# Fitting a nanobody to a Photobacterium DUF4303 protein

A tryptophan sits in the last helix of our target, a DUF4303 domain-containing protein from Photobacterium. It belongs to a site that mixes aromatic and aliphatic side chains with acidic ones, and the binder facing it is a 119-residue nanobody.

Target sequence: MNKLLFEKKLYDTFFIYINDITTEFNTVCGFALTIDSDFSIISPAFDLEENYIDNYNNDPSDYIYYRWSPGEWSYELYKSSIFNEVNFLLSELNKNYDDSSIFKNDIIDCISNVYNKLRINNVVSKNTILSFTITDTDEYEYEYELKVIYSGNRKKDYEQFYKWVLEL

Starting nanobody: QVQLQESGGGLVQAGGSLRLSCAASGSISSMRRMGWYRQAPGKLRELVAAINILSQTKYADSVKGRFTISRDNAKNTVYLQMNSLKAEDTAVYYCNAVPLYSPRTGGYWGQGTQVTVSS

Structure prediction before any mutation:
């Protein structure tokens, strides 16, 4: 079991997921993967434009938070069973690692590569953002989120996220 | 839920110093922004100093060069070192913390600590 097999399965799975969701829903403005802090389960999320507009209207001063935070999005875990094989491969890949930091770095590199490939292959429209969240994040895991978001989004969009995260 | 408790306020002569502390009931390493605000009687609450997750800082113009915000993640505490205090620094000082996955309006506030600067 190697990380390239995991990366390919993740890309193929998320590609299928995105196409399925955009066939079912008309106004998807964001997709995300989420992962727990132990890196044991990857789950999908997506947001509809109407939900983002409602959040914006209720709290316009924090619009960047609502745009990038899957916890505020329309759907979390919807049709997540398509990721069952991805999560099996994730658990099998973990068995090859003695150091959890090296495992997490490798998984973040895989997710970053998937996000970049989805963007450059135009799998999502240019106005649809690709967010990423680690549950129970600390400062180290936060840099992981920045790396993934950098890889999957246009410069103006990931700079918006950076501005919000680092806002003084 | 994180609870914030300010301490270190009191009465001080103009030109003196105080160090305020804000002790959190949980980890502050996941706070994207922590800050100190102050409110004098009849005035709006105003930002004094803020520190983000990368320890970059911002200060109100009225306190630049006199006040320093810092944090100690191991102690779950944020500090405001206040030097060269002036009568106009007299206010209730509040600690604020905004978690990484929260809007600014979803942050936590302390109950405040009084700072009184006498001439």
């Amino acid at each position: 079991m190697n990380k390239l097999l995991f990366e390919k399965k993740l890309y193929d799975t998320f590609f299928i997921y995105i196409n399925d969701i955009t066939t079912e829903f008309n106004t998807v403005c964001g997709f995300a993967l989420t992962i727990d802090s132990d890196f044991s389960i990857i789950s999908p999320a997506f947001d509809l434009e109407e939900n983002y507009i409602d959040n914006y209207n209720n709290d316009p001063s924090d619009y960047i938070y609502y745009r990038w935070s899957p916890g505020e999005w329309s759907y979390e875990l919807y049709k997540s069973s398509i990721f069952n094989e991805v999560n099996f491969l994730l658990s099998e890949l973990n068995k090859n690692y003695d150091d959890s930091s090296i495992f997490k770095n490798d998984i973040i590199d895989c997710i970053s590569n998937v996000y970049n490939k989805l963007r450059i292959n135009n799998v999502v429209s240019k106005n649809t953002i690709l967010s990423f969240t680690i549950t129970d994040t600390d400062e180290y895991e936060y840099e992981y989120e920045l790396k993934v978001i950098y890889s999957g989004n246009r410069k103006k969009d990931y700079e918006q996220f950076y501005k919000w995260v680092l806002e003084l | 839920q994180v609870q914030l408790q300010e301490s270190g306020g009191g009465l001080v002569q103009a030109g003196g110093s105080l160090r305020l502390s804000c002790a959190a009931s949980g980890s502050i390493s996941s706070m994207r922004r922590m800050g100190w605000y102050r409110q004098a009687p009849g005035k709006l609450r105003e930002l004094v100093a803020a520190i983000n997750i990368l320890s970059q800082t911002k200060y109100a113009d009225s306190v630049k060069g006199r006040f320093t915000i810092s944090r100690d993640n191991a102690k779950n505490t944020v500090y405001l070192q206040m030097n060269s205090l002036k009568a106009e620094d007299t206010a209730v000082y509040y600690c604020n913390a905004v978690p990484l996955y929260s809007p600014r309006t979803g942050g936590y506030w302390g109950q405040g600590t009084q700072v009184t600067v006498s001439s």

Residues are numbered sequentially along each chain, not by an antibody scheme. Every structure and every effect on binding described here comes from computation, not experiment.

In the starting model, the nanobody's CDR1 meets the target's W164 and L168, and CDR2 lies against target Y142, L166 and L168. CDR3 reaches target D62, Y65, T133, E145 and E167. Each trial changes the incumbent, meaning the best design so far, and is judged against it.

## Trial 1: Y101->R

Y101->R: a far better binder, by prediction. The CDR3 tyrosine rests against target T133 and hydrogen-bonds to target E145. Arginine keeps the T133 contact and forms a salt bridge with E145. It also touches the target's F161 and hydrogen-bonds to T133 and the backbones of W68 and F132.

A long, positively charged side chain rich in hydrogen-bond donors plausibly suits this mix of carboxylate and backbone carbonyls better than tyrosine does. The variant becomes the incumbent.

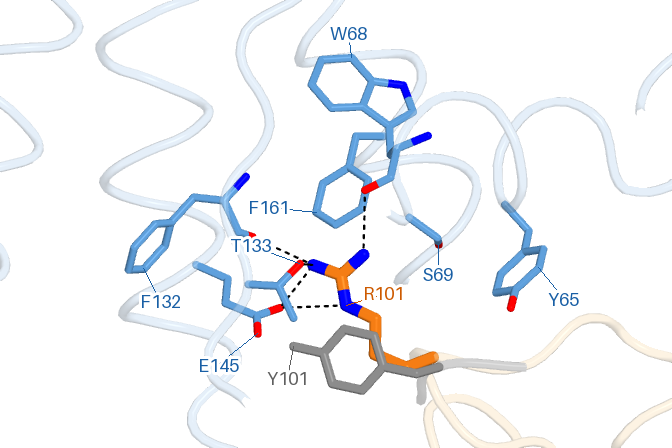
Y101->R near target W68, F132, T133, E145 and F161, with the old side chain in gray, the new one in orange and target residues in blue. The close-ups each come from a single predicted structure, whose polar contacts are dashed; some don't hold up in repeat predictions, and the text doesn't count them.

## Trial 2: L54->Q

With L54->Q, predicted binding comes out far weaker than for the incumbent. The CDR2 leucine nestles against target Y142 and L166, whereas the glutamine variant cannot be placed reliably on the target. There are no new contacts to read, but a polar amide is probably a poor partner for this hydrophobic patch. Leucine stays.

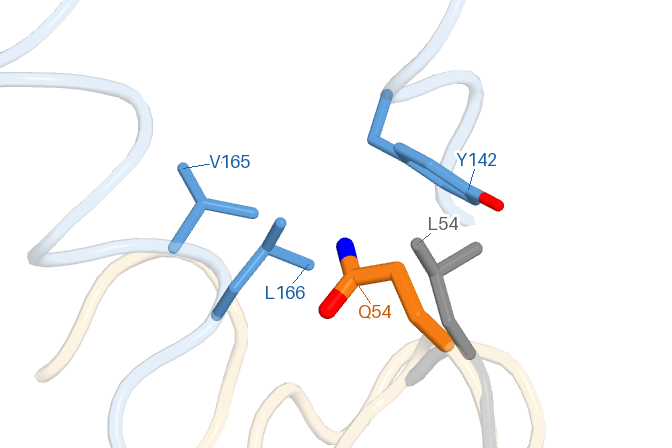
L54->Q overlaid on the incumbent's pose, beside target Y142, V165 and L166.

## Trial 3: M31->F and L100->P

Summary for M31->F with L100->P: a predicted setback. Position 31, in CDR1, makes no lasting contact with the target as either residue. In CDR3, L100 touches target Y142 and V165, and proline keeps only Y142, which the nanobody's R32 now also touches.

Losing the hydrophobic contact with V165 may be the cost, though this trial alone cannot separate the changes. Neither is kept.

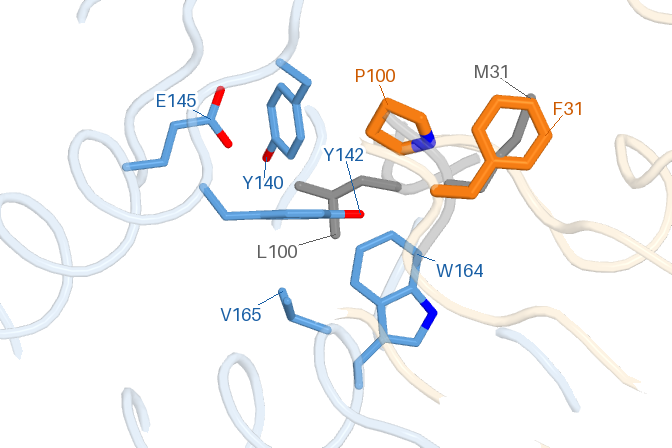
M31->F and L100->P, with target Y140, Y142, E145, W164 and V165.

## Trial 4: L100->P

L100->P alone: a worse binder in the model. Proline keeps target Y142 and trades V165 for Y140, while the nanobody's R101 loses its hydrogen bond to the backbone of target F132.

The proline is therefore enough to cause a setback without M31->F. Its ring restricts the backbone, and directly after P99 it may hold CDR3 in a less suitable shape. The incumbent stands.

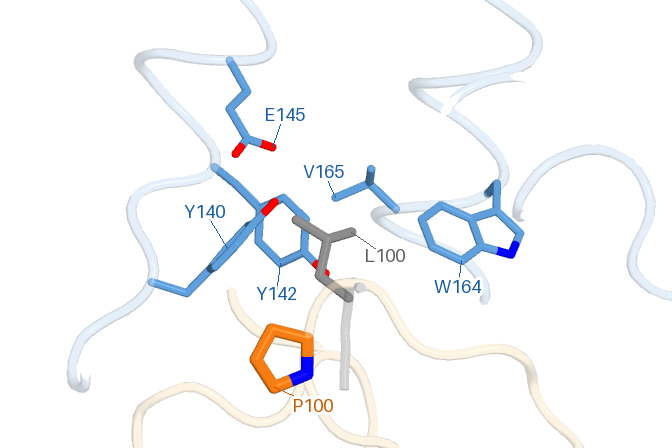
L100->P, with target Y140, Y142, E145, W164 and V165.

## Trial 5: P99->S and G107->D

With P99->S and G107->D, computed binding is stronger than for the incumbent. Neither CDR3 position has a persistent target contact beforehand. Afterwards S99 only grazes target W164, and D107 still has none.

The main differences lie elsewhere in the loop. R101 gives up its hydrogen bonds to target W68, F132 and T133. Instead, its backbone bonds to target Y65 and its side chain to the backbone of target I134. The nanobody's P103 also gains contact with target Y66. Replacing a proline and a glycine alters which shapes a loop can adopt, so the benefit is probably indirect, and neither change can be credited alone. Both are carried forward.

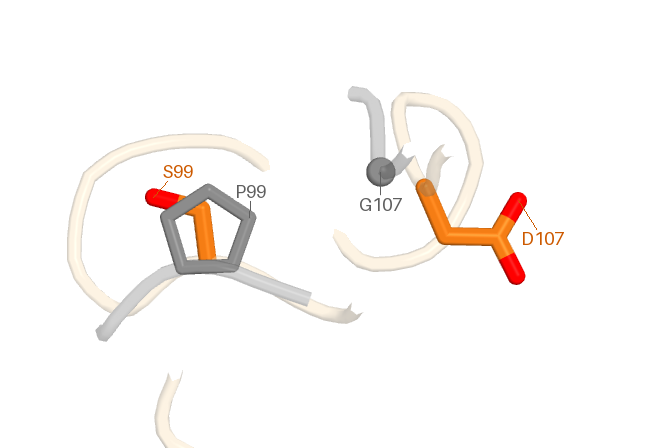
P99->S and G107->D, with no target residue close enough to be drawn.

## Trial 6: R32->Y

Summary for R32->Y: a large predicted setback. The CDR1 arginine lies against target W164 and V165, hydrogen-bonds to the W164 backbone and forms a salt bridge with target E167. Tyrosine holds no stable contact with the target, and the nanobody's P103 loses target Y66.

The end of this target helix seems to suit a flexible, positively charged donor better than a rigid ring. Arginine stays.

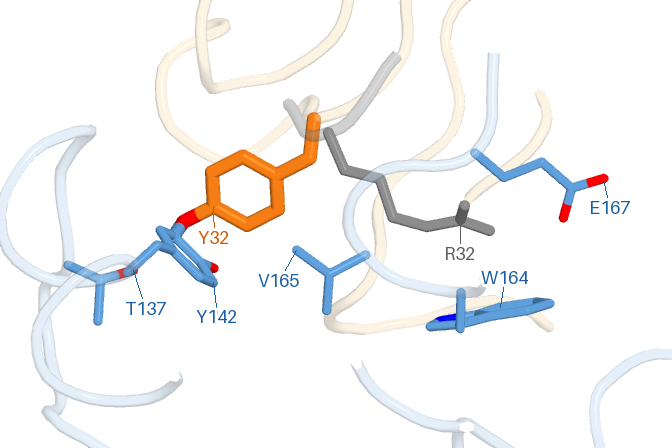
R32->Y, with target T137, Y142, W164, V165 and E167.

## Trial 7: L100->P

L100->P on the present incumbent: a far better predicted binder. Leucine here touches target W164 and V165, while proline sits against target Y140. CDR1 engages that tyrosine too: R32 leans on it, and S29 forms a backbone-to-backbone hydrogen bond with it. The nanobody's R33 loses its packing against target L168.

This is the change that hurt in trial 4, and the backgrounds differ only by P99->S and G107->D. Perhaps the loop accommodates a proline at 100 once its neighbor is no longer proline, although D107 could also matter. A rejected change can be worth retesting when its surroundings change. P100 joins the incumbent.

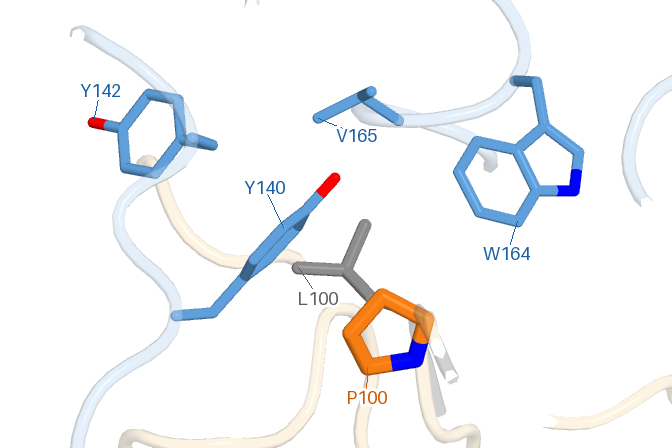
L100->P, with target Y140, Y142, W164 and V165.

## Trial 8: R101->G

With R101->G, modelled binding falls far below the incumbent's. Arginine provides the salt bridge to target E145, contact with T133 and hydrogen bonds to Y65 and I134. Glycine merely brushes target Y65 and Y142.

CDR1 shifts as well. S27 and S29 lose their hydrogen bonds to the backbones of target D138 and Y140, and R32 moves from Y140 to Y142. New contacts from S30 to target Y140 and from R33 to target L168 do not compensate. R101 appears to anchor the wider pose, and it stays.

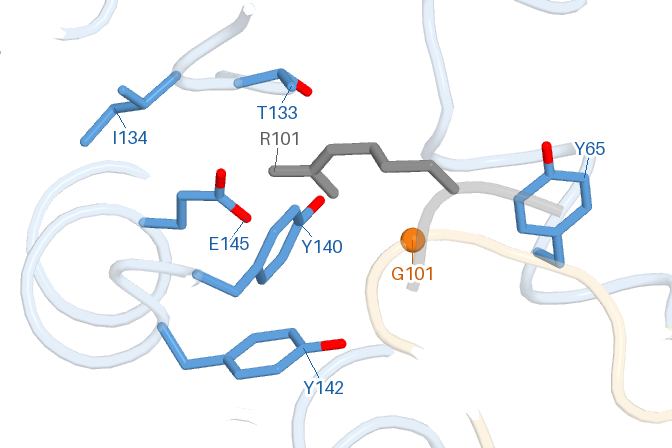
R101->G, with target Y65, T133, I134, Y140, Y142 and E145.

## Trial 9: R33->H

Summary for R33->H: a major setback in predicted binding. This CDR1 arginine lies along target E167 and hydrogen-bonds to the backbone of L168, the target's last residue. With histidine, the model finds no dependable arrangement of the complex. A shorter, mostly neutral side chain may lack the reach and charge that this acidic chain end favors. The change is dropped.

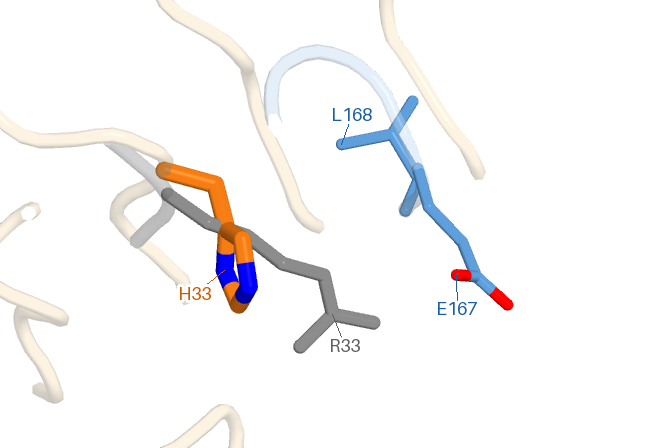
R33->H, with target E167 and L168.

## Trial 10: R32->I

R32->I: a far worse binder, as computed. Isoleucine preserves arginine's contacts with target Y140, W164 and V165, but loses the hydrogen bond to the W164 backbone and the salt bridge to E167.

Nearby, R33 gains contact with target L168 and a hydrogen bond to the E167 backbone, and P100 reaches target W164. These gains fall short, which suggests that position 32 needs more than hydrophobic contact. Arginine is retained.

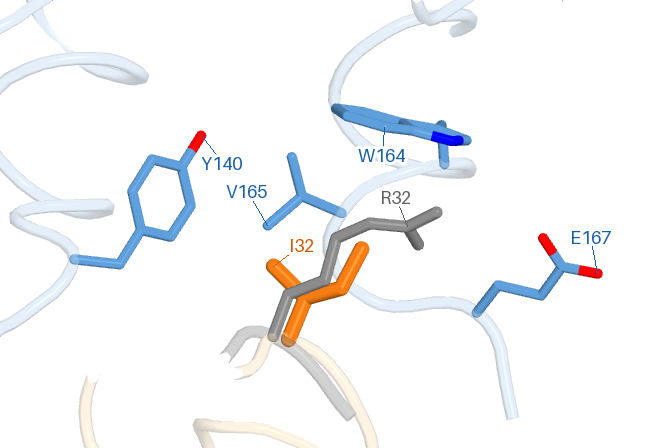
R32->I, with target Y140, W164, V165 and E167.

## Trial 11: R32->F

With R32->F, binding is predicted to be much weaker than the incumbent's. Phenylalanine also touches target Y140, W164 and V165, and likewise cannot supply arginine's polar interactions.

R33 gains contact with target L168, but S27 and S29 lose their hydrogen bonds to target D138 and Y140, and CDR2's I53 loses Y140 too. The ring may be unsettling neighboring contacts as well. The incumbent holds.

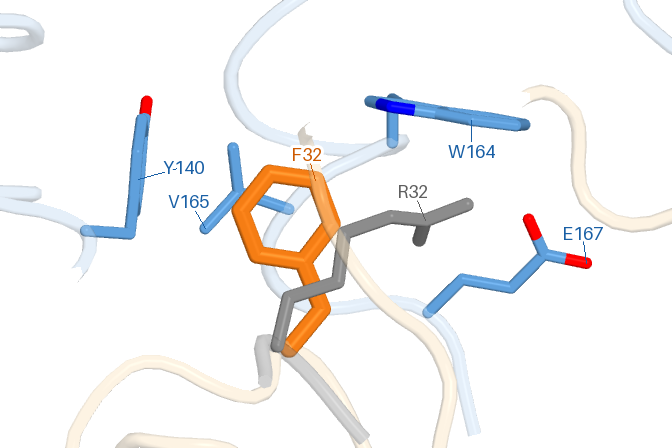
R32->F, with target Y140, W164, V165 and E167.

## Trial 12: R101->P

Summary for R101->P: a severe setback in the prediction. No trustworthy pose emerges for this variant. Proline cannot reproduce arginine's salt bridge to target E145 or its side-chain hydrogen bond to I134. It also lacks a backbone NH and would stiffen the loop directly after P100. Any of these could contribute, and the change is discarded.

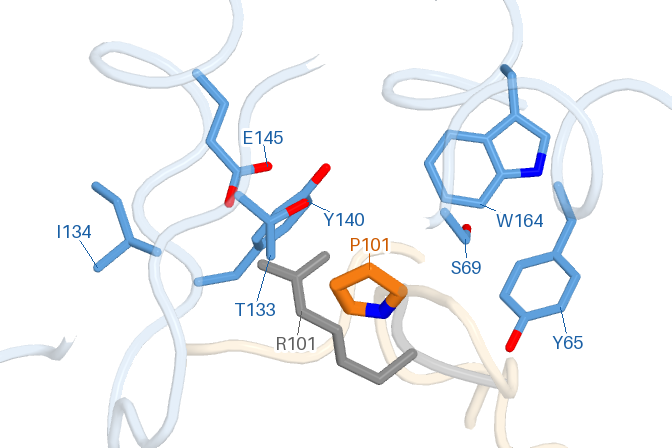
R101->P overlaid on the incumbent's pose, with target Y65, T133, I134, Y140 and E145.

## Trial 13: R32->K

R32->K: essentially no change in predicted binding. Lysine keeps the contacts with target Y140 and W164 and the hydrogen bond to the W164 backbone, while losing V165 and the E167 salt bridge.

Compare tyrosine, isoleucine and phenylalanine, which all lose that hydrogen bond and fare far worse. A positively charged donor reaching the W164 backbone thus seems to matter more than the specific salt bridge. With no clear gain from lysine, the incumbent keeps arginine.

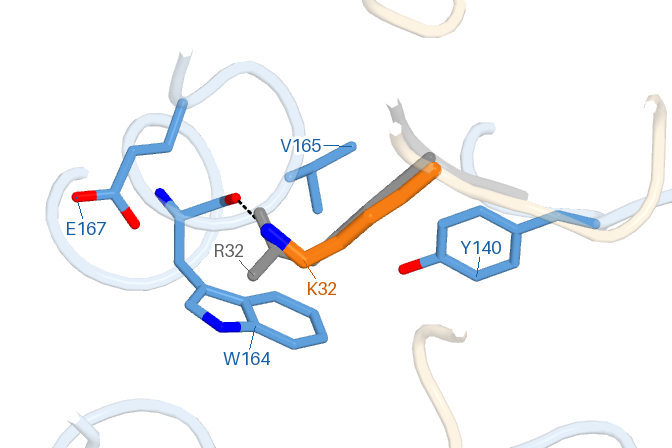
R32->K, with target Y140, W164, V165 and E167.

## Trial 14: R101->M and T105->H

With R101->M and T105->H, computed binding comes out far below the incumbent's. Methionine keeps the backbone hydrogen bond to target Y65 but loses T133, I134 and E145. Further along CDR3, T105 only skims target D59, and histidine has no consistent contact. The nanobody's R32 also loses target Y140, and L54 loses target Y142.

Methionine offers length without charge or side-chain donors, making it the likelier culprit, but this pairing does not isolate it. Neither change is kept.

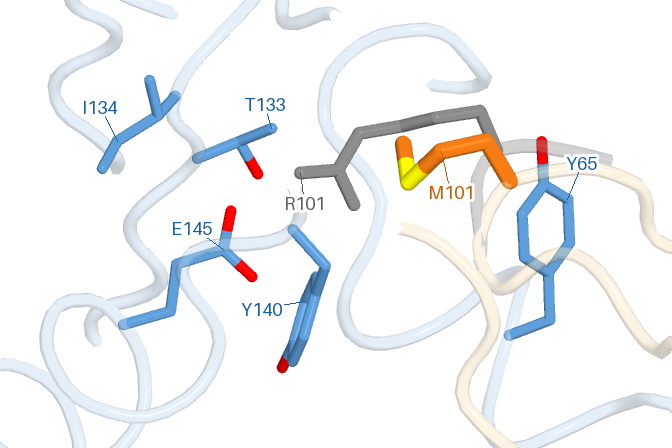
R101->M, with target Y65, T133, I134, Y140 and E145.

## Trial 15: S102->A

Summary for S102->A: a predicted neutral change. Both serine and alanine make only glancing contact with target Y65, so the hydroxyl at this CDR3 position seems to contribute little. Elsewhere, P100 gains target W164 and P103 loses target Y66. Serine remains in the incumbent.

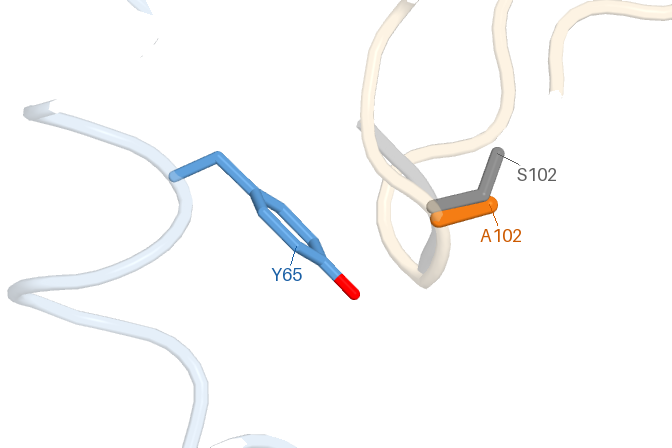
S102->A, beside target Y65.

## The resulting design

The best design is the one from trial 7, carrying P99->S, L100->P, Y101->R and G107->D, all in CDR3. It is predicted to bind far better than the starting nanobody, and its interface is modelled with confidence.

Final nanobody: QVQLQESGGGLVQAGGSLRLSCAASGSISSMRRMGWYRQAPGKLRELVAAINILSQTKYADSVKGRFTISRDNAKNTVYLQMNSLKAEDTAVYYCNAVSPRSPRTGDYWGQGTQVTVSS

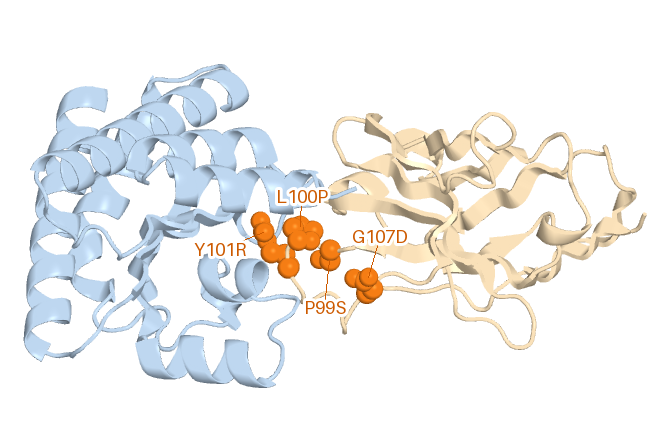
The whole final complex, with the target in pale blue, the nanobody in pale orange and the side chains that differ from the start as orange spheres.

## What this target wants from a binder

The predictions favor long, positively charged hydrogen-bond donors at binder positions 101, 32 and 33. Arginine at 101 pairs with target E145 and reaches the strand holding T133 and I134. Arginine or lysine at 32 bonds to the backbone of target W164, and arginine at 33 meets the chain end at E167 and L168.

They also favor nonpolar contact with the target's tyrosines and leucines: L54 against Y142 and L166, and P100 against Y140. That proline helps only in the loop that already carries S99 and D107. Position 102 accepts serine or alanine. Other modelled contacts, including those of binder S27, S29, N52, I53, K58, P103 and R104, support the interface but are not tested by substitution.

The predictions argue against aromatic or purely hydrophobic residues at 32, histidine at 33, glutamine at 54, and glycine or proline at 101. They also disfavor proline at 100 while P99 and G107 remain, so each CDR3 change is best judged within the loop that will carry it.